The starting design was an antibody Fv modelled against a bacterial RelE/ParE family toxin from a type II toxin-antitoxin system. All structures and binding effects described here were computed, not measured.

Target sequence: MKIDAGPGKRLQKKLVQIDAAERLEDLRAPPGNHLEKLSGDRAGQYSIRINDQWRICFQWRASDAFEVEITDYH

Starting design: VH: EVQLQESGPGLVQPSQSLSITCTVSGFSLTKYIVHWVRQSPGKGLEWLGVIGDAGGTIYNAAFISRLSISKDNSKSQVFFKMNSLQTNDTAIYFCVRSNSLLIGLDYWGQGTLVTVSA VL: DVLMTQTPLSLPVSLGDQASISCRSSQTVYLKKIGNLLEWYLQKPGQSPKLLIYKGTNRESGVPDRFSGSGSGTDFTLKISRVEAADLGVYYCFQGLHFPQTFGGGTKLEIK

In silico complex, binder last:
């Protein structure tokens, strides 16, 4: 039997965290977010980690997140 | 032109496994994600799970014990396997493209009817 | 699981009428920074569903402007001005915030 803590539930929790953040630095906590500035094809975006396979990517301006996407790690 | 096409067995006996292949064209599986959705008279449309561009999966908890989704990017194919079928698993099964989990299901395959009959 | 309740189940109309379809979710599908994770689909007879509206109000490319979505949070409405024969079929709402993602039960738009 699989535990309720699967990637779908964690994803929802992380989206709520992004929604509540007032500054980009707020997303460094908890440390498991692994807030990261992206490069290459996603230059200008940031990500926070859902698990080893999935992350949330977004742009950040002023006090808000934009263009929020959910992708997996390559 | 974006297309998805499901190929499945049609008829399955109870307790057997279902395998469906989704062949895609007009886009790369390394840039788009593929969902599986089924449609039945009793339950309507049900979201079953998704495989991401790098191969990560998320499953509907109701199906997670018997469902496996995989893919082969070089063949442009996504594979759906579900074990232990029962008659209430009779449905049309769709593979469906999206850019991400938060953006709509923009292209659907035609669907493949799977009938589970003793 | 989040329940998506659509009303009415069947909506008989005459061509040229306005049609209005309601979708209510058992939990909010709104996030302040992201918007409403609510979509509308049309399934015409013998066809697969086709995306009409995403994020509650945005029309997908190629969808006529006589389709409009409105609402927020838990209550959403799809309106169709001047119904055409091509609009007949079953309309579904869908929420993408909560997992499993879930569809409504459908509203059949049909001729009186």
């Amino acid at each position: 039997m699989k535990i309720d803590a699967g990637p779908g539930k964690r994803l929802q929790k992380k989206l709520v965290q992004i929604d509540a953040a007032e500054r980009l630095e707020d997303l460094r906590a908890p440390p498991g977010n692994h807030l990261e500035k992206l490069s290459g094809d996603r230059a200008g975006q940031y990500s926070i980690r859902i698990n080893d396979q999935w992350r949330i990517c977004f742009q950040w301006r002023a006090s808000d997140a934009f263009e929020v996407e959910i992708t997996d790690y390559h | 032109e974006v297309q998805l096409q499901e190929s499945g067995p049609g008829l399955v006996q109870p307790s057997q496994s279902l395998s469906i292949t989704c062949t895609v064209s007009g886009f790369s599986l390394t840039k788009y994600i593929v969902h599986w959705v089924r449609q039945s008279p009793g339950k309507g449309l049900e979201w079953l799970g998704v495989i991401g561009d790098a191969g990560g999966t998320i499953y509907n908890a109701a199906f997670i014990s018997r469902l496996s989704i995989s893919k082969d990017n070089s063949k442009s194919q996504v594979f759906f396997k579900m074990n232990s079928l029962q008659t209430n698993d009779t449905a049309i099964y769709f593979c469906v493209r999206s850019n991400s989990l938060l953006i709509g299901l923009d292209y659907w395959g035609q669907g493949t009817l799977v009938t589970v009959s003793a | 699981d989040v329940l998506m309740t659509q009303t009415p189940l069947s909506l008989p109309v005459s061509l040229g009428d306005q049609a209005s379809i309601s979708c209510r979710s058992s939990q909010t599908v709104y996030l302040k920074k992201i918007g409403n994770l609510l979509e509308w689909y049309l399934q015409k007879p013998g066809q697969s569903p086709k995306l009409l509206i995403y994020k509650g109000t945005n029309r997908e490319s190629g969808v006529p402007d006589r389709f409009s979505g409105s609402g927020s949070g838990t209550d959403f409405t799809l309106k169709i001005s001047r119904v055409e024969a091509a609009d007949l079929g079953v309309y579904y709402c869908f929420q993408g915030l909560h997992f499993p993602q879930t569809f409504g039960g459908g509203t059949k738009l049909e001729i009186k």

Binder residues carry the prefix H: (heavy) or L: (light), target residues carry none, and numbering is sequential along each chain.

In CDR-H2, the backbone from H:Asp53 to H:Gly56 hydrogen-bonded to Asp72, while H:Ile58 lay against Pro7 and Trp54. In CDR-H3, H:Leu101 and H:Leu102 covered a hydrophobic patch around Ile70. CDR-L1 met Leu15, Asp19 and Asp64, and CDR-L3 rested on the helical residues Gly8, Leu11 and Gln12.

## Design 1: H:Leu101

Changing H:leucine 101 to aspartate gave a predicted loss. The leucine had packed against Trp54 and Ile70, whereas the variant could not be placed reliably. A carboxylate was probably costly to bury on this nonpolar surface. The starting sequence remained the working design.

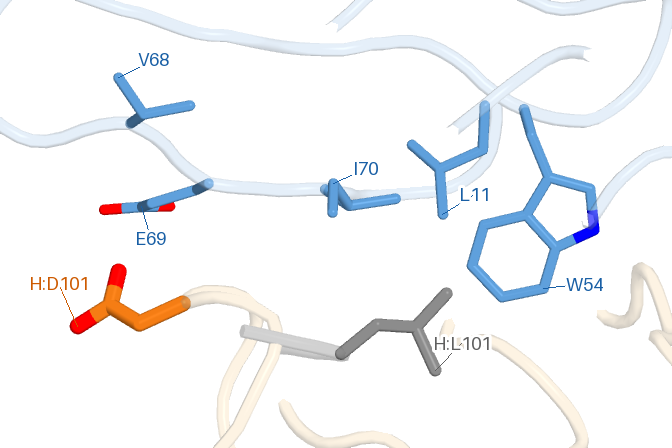
H:leucine 101 (gray) to aspartate (orange) is overlaid on the earlier pose, with target residues including Trp54 and Ile70 in blue. Throughout, dashed lines are the polar contacts of just the one model drawn; the description keeps to bonds found in a majority of the models.

## Design 2: L:Gly96

Predicted affinity following L:glycine 96 to arginine turned out higher, and the edit was kept. Neither residue touched the target consistently, and H:Val50 and H:Leu101 lost their packing on Trp54, so the contacts did not explain the gain.

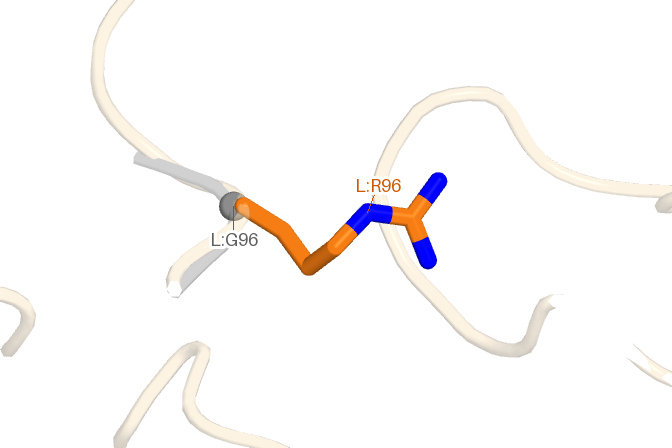
L:glycine 96 to arginine is shown, with no target residue near enough to draw.

## Design 3: L:Lys32

Changing L:lysine 32 to tyrosine was predicted to loosen binding. The tyrosine leaned on Asp19 but gave up the backbone hydrogen bond to it, and neighbouring L:Lys33 lost its Asp19 contacts too. The ring may have displaced the loop, and lysine was retained.

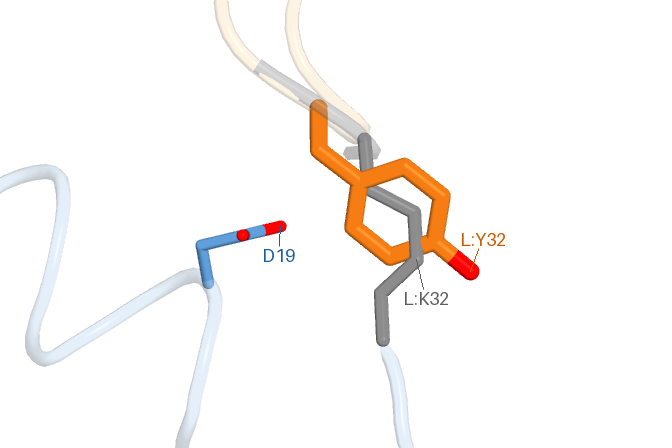
L:lysine 32 to tyrosine is shown beside Asp19.

## Design 4: H:Ala54 and H:Thr57

Together, H:alanine 54 to leucine and H:threonine 57 to valine produced a computed loss and were dropped. The leucine preserved alanine's Asp72 contacts but not its packing on His74. The valine only grazed Trp54, without threonine's backbone hydrogen bond. Either edit could have been responsible.

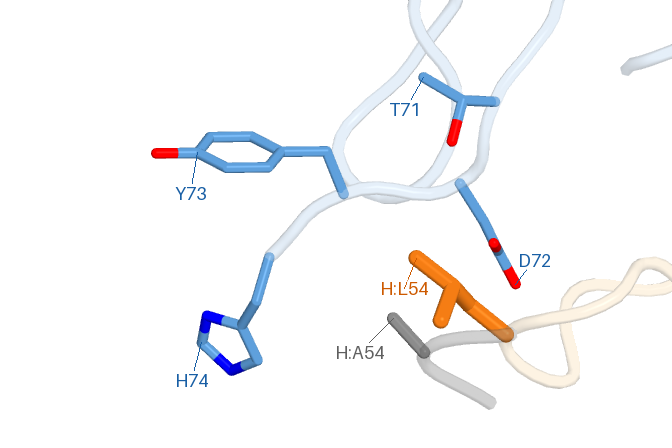
H:alanine 54 to leucine is shown with Asp72, Tyr73 and His74.

## Design 5: L:Thr57

Modelled affinity after L:threonine 57 to serine was about the same. Neither residue at this CDR-L2 position made lasting contact with the target, so removing a methyl group presumably mattered little. Threonine stayed.

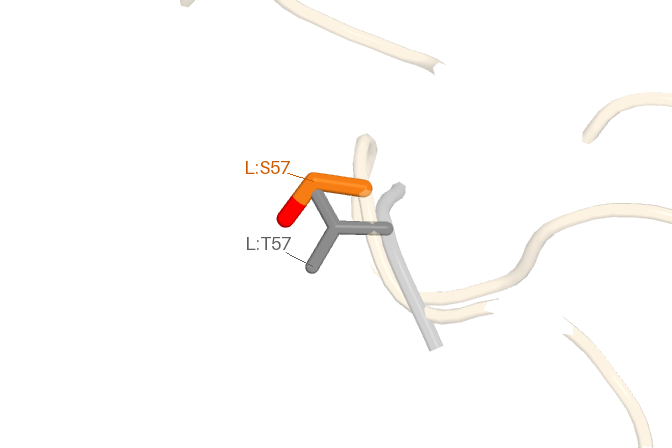
L:threonine 57 to serine is shown, with no target residue in range.

## Design 6: L:Lys33

With L:lysine 33 changed to proline, the binder was expected to hold far less tightly. The lysine had formed a salt bridge with Asp64 and hydrogen bonds to the backbone of Ile18, Asp19 and Ala21. The variant had no dependable pose and was discarded. Proline donates no hydrogen bonds and restricts the backbone, which probably dismantled this network.

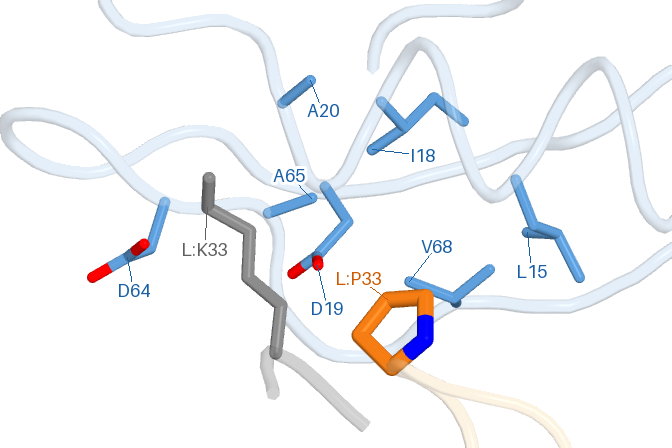
L:lysine 33 to proline is shown among Ile18, Asp19, Asp64 and Ala65.

## Design 7: H:Ile58

The edit of H:isoleucine 58 to arginine brought a large predicted loss and was rejected. Isoleucine had fitted against the rings of Pro7 and Trp54; with arginine, the binding orientation became uncertain. A long, charged side chain seemed poorly suited to this hydrophobic site.

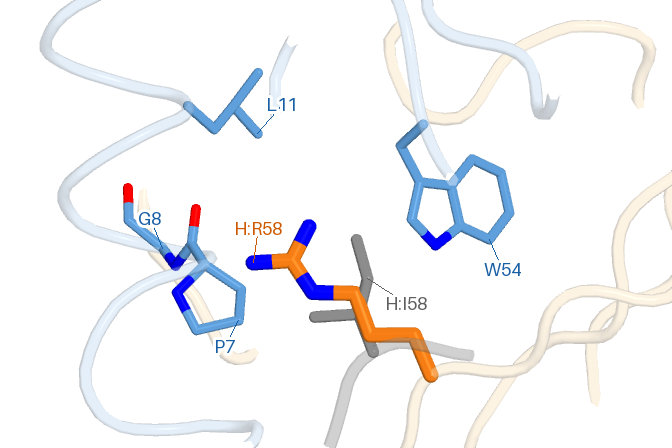
H:isoleucine 58 to arginine is shown with Pro7, Leu11 and Trp54.

## Design 8: H:Gly56 and H:Leu101

Computed affinity following H:glycine 56 to phenylalanine and H:leucine 101 to histidine was far lower, and neither was kept. The glycine backbone had bonded to Asp72 and the leucine had touched Ile70, but no reliable complex emerged for the variant. Crowding in the loop, added polarity beside Ile70, or both could have contributed.

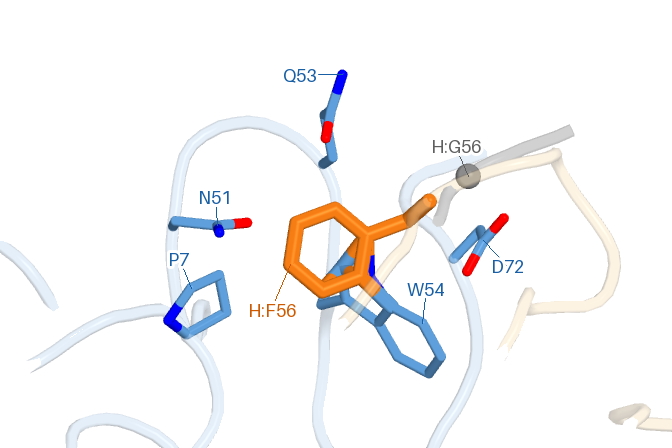
H:glycine 56 to phenylalanine is shown near Pro7, Trp54 and Asp72.

## Design 9: L:Ile34

Changing L:isoleucine 34 to tryptophan left predicted binding about as tight. The indole extended contact from Val68 to Leu15 and Ile70, H:Ile64 reached Ala5, and L:Lys32 bonded to the Asp19 backbone. The site apparently had room for a larger group without rewarding it, and isoleucine was retained.

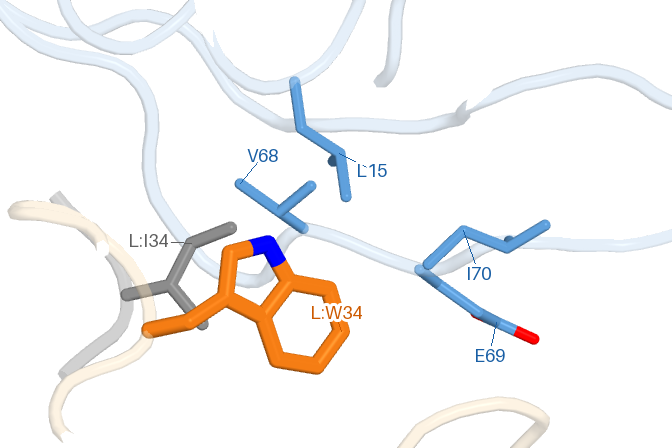
L:isoleucine 34 to tryptophan is shown with Leu15, Val68 and Ile70.

## Design 10: H:Gly55

The computed verdict on H:glycine 55 to tyrosine was neutral. The backbone hydrogen bond to Asp72 survived, the ring added no contact, and H:Ala54 lost touch with His74. The position appeared to tolerate bulk, but the edit was not adopted.

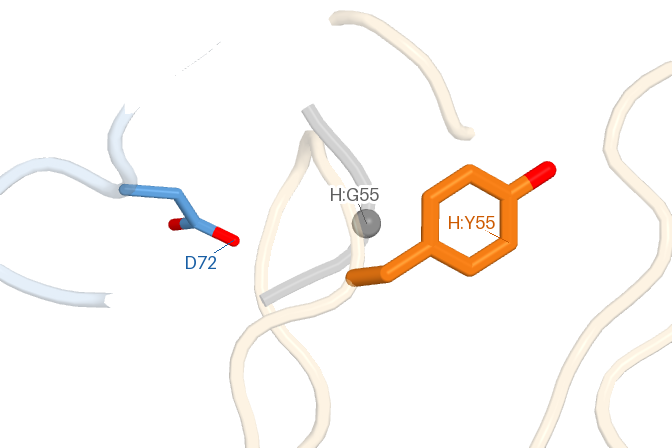
H:glycine 55 to tyrosine is shown beside Asp72.

## Design 11: H:Gly52

Predicted affinity after H:glycine 52 to arginine came out lower. Glycine had only brushed the target, whereas arginine packed against Trp54 and Ile70, bonded to the Ile70 backbone and formed a salt bridge with Asp72. However, H:Asp53 and H:Ala54 lost their backbone hydrogen bonds to Asp72, which may have outweighed these additions. Glycine stayed.

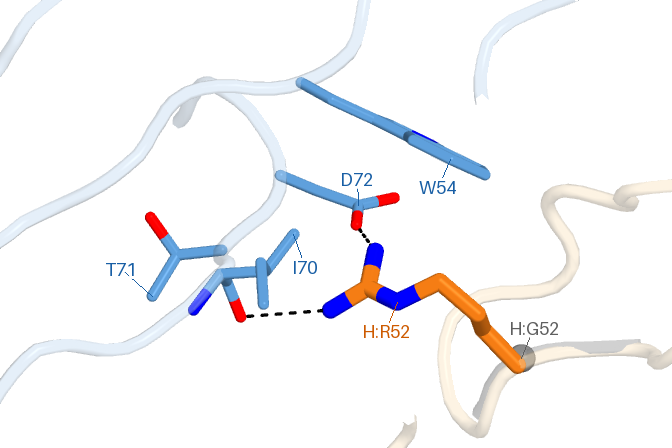
H:glycine 52 to arginine is shown near Trp54, Ile70 and Asp72, with the old binder laid onto the new pose.

## Design 12: L:Lys33

Changing L:lysine 33 to histidine was predicted to tighten binding, and the edit entered the working design. Histidine kept the packing and the bond from its own backbone to Asp19. It exchanged the Asp64 salt bridge and lysine's other hydrogen bonds for a bond to the Ala65 backbone. Elsewhere, L:Leu31 reached Val16, L:Leu97 reached Gln12 and H:Ile64 reached Ile3, suggesting that the shorter side chain allowed a closer fit.

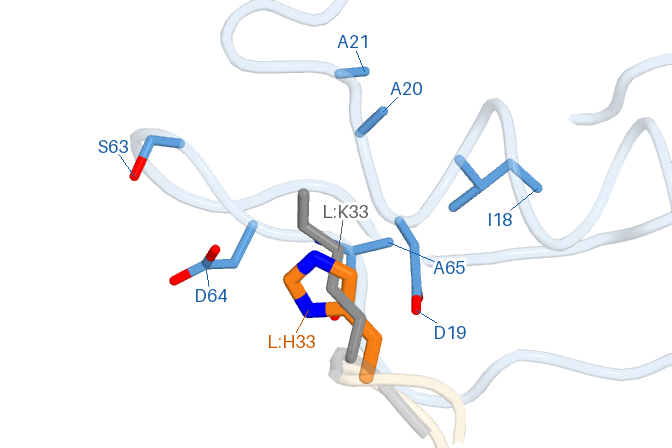
L:lysine 33 to histidine is shown among Ile18, Asp19, Asp64 and Ala65.

## Design 13: L:Leu31

The edit of L:leucine 31 to glycine gave a large modelled loss and was discarded. Leucine had spanned Leu15, Val16 and Asp19, while glycine scarcely reached Asp19, and L:Leu97 came away from Gln12. Uncovering the nonpolar face of the helix was the likely cost.

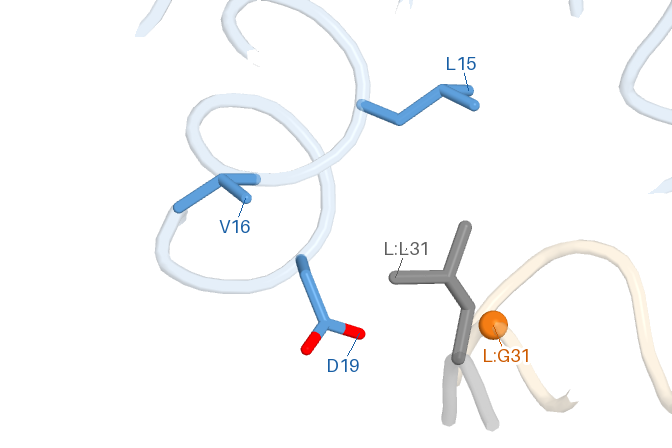
L:leucine 31 to glycine is shown with Leu15, Val16 and Asp19.

## Design 14: H:Asp53

Computed affinity following H:aspartate 53 to tyrosine was higher, and the edit was carried forward. Aspartate had placed a negative charge close to Asp72. Tyrosine kept the backbone hydrogen bond to that residue and added packing on Thr71, so both reduced repulsion and new contact plausibly helped.

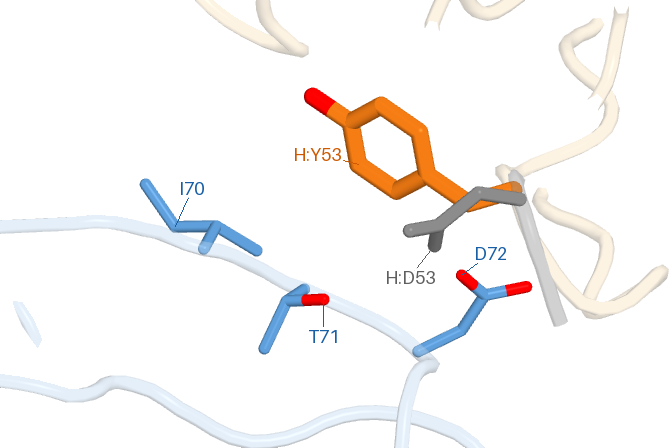
H:aspartate 53 to tyrosine is shown with Ile70, Thr71 and Asp72.

## Design 15: H:Gly52

In the updated working design, H:glycine 52 to arginine was predicted to leave binding far weaker. Arginine made the same contacts as before, but the binder shifted, and H:Tyr53, H:Gly55 and H:Gly56 lost their backbone bonds to Asp72. A salt bridge again seemed a poor substitute for those bonds, and the edit was rejected.

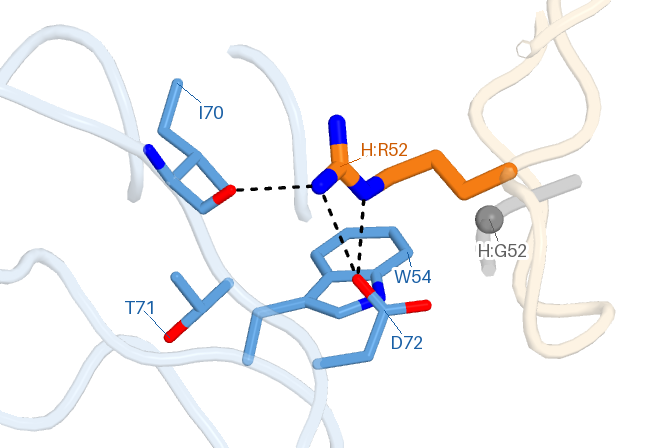
H:glycine 52 to arginine is shown with Trp54, Ile70 and Asp72.

## Design 16: H:Gly55 and L:His98

Pairing H:glycine 55 to leucine with L:histidine 98 to phenylalanine yielded a predicted gain, and both were kept. Like their predecessors, H:Leu55 bonded to Asp72 through its backbone and L:Phe98 rested on Gln12. The contacts offered no explanation, and neither edit was tested alone.

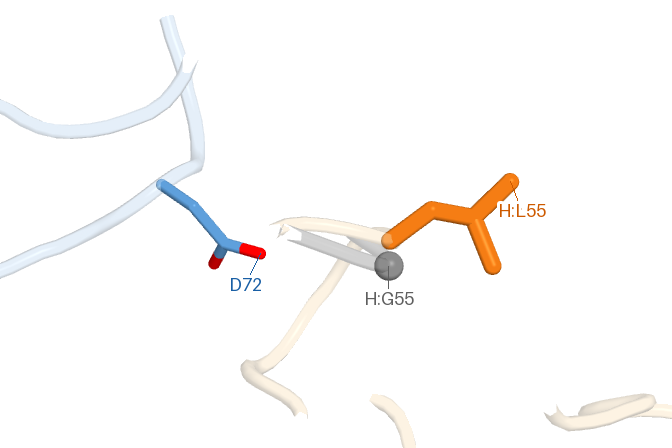
H:glycine 55 to leucine is shown beside Asp72.

## Design 17: H:Gly56

Modelled affinity after H:glycine 56 to methionine turned out far lower. Methionine packed against Pro7, Trp54 and Ile70, but the backbone bonds to Asp72 vanished here and at H:Tyr53 and H:Leu55, as did the bond from H:Thr57 to Trp54. Accommodating a side chain probably pushed the loop out of place. Glycine was retained.

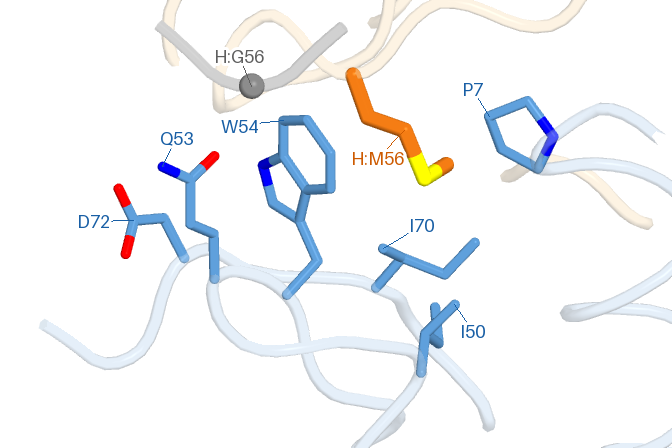
H:glycine 56 to methionine is shown with Pro7, Trp54, Ile70 and Asp72.

## The resulting design

Design 16 was the best overall, with a confidently modelled interface and far better predicted binding than the start. It carried H:Tyr53, H:Leu55, L:His33, L:Arg96 and L:Phe98.

Final design: VH: EVQLQESGPGLVQPSQSLSITCTVSGFSLTKYIVHWVRQSPGKGLEWLGVIGYALGTIYNAAFISRLSISKDNSKSQVFFKMNSLQTNDTAIYFCVRSNSLLIGLDYWGQGTLVTVSA VL: DVLMTQTPLSLPVSLGDQASISCRSSQTVYLKHIGNLLEWYLQKPGQSPKLLIYKGTNRESGVPDRFSGSGSGTDFTLKISRVEAADLGVYYCFQRLFFPQTFGGGTKLEIK

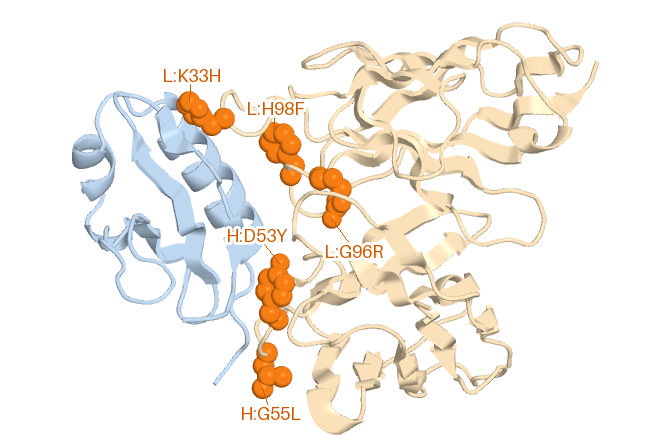
The final complex is shown with the target pale blue, the binder pale orange and the changed side chains as orange spheres.

## What the target wanted

The predictions favored a CDR-H2 loop whose backbone, from H:53 to H:56, hydrogen-bonded to Asp72. This worked best with glycine at H:52 and H:56 and tyrosine rather than an acid at H:53, while H:55 accepted larger residues. They also favored aliphatic side chains on the nonpolar surfaces: H:Ile58 on Pro7 and Trp54, H:Leu101 on Ile70, and L:Leu31 on Leu15 and Val16.

Around Asp19 and Asp64, the preferred pair was L:Lys32 and L:His33, polar residues that kept their backbone bonds to Asp19; in the final model, L:Lys32 also formed a salt bridge with Asp64. In CDR-L3, aromatic L:Phe98 and L:Phe99 lay along the helix, and L:Arg96 was favored without any steady contact.

The predictions argued against placing charge on the hydrophobic patches, removing the L:31 side chain, and introducing tyrosine at L:32 or proline at L:33. Larger side chains were consistently disfavored when they cost backbone hydrogen bonds to Asp72 or Asp19, even where they added contacts of their own.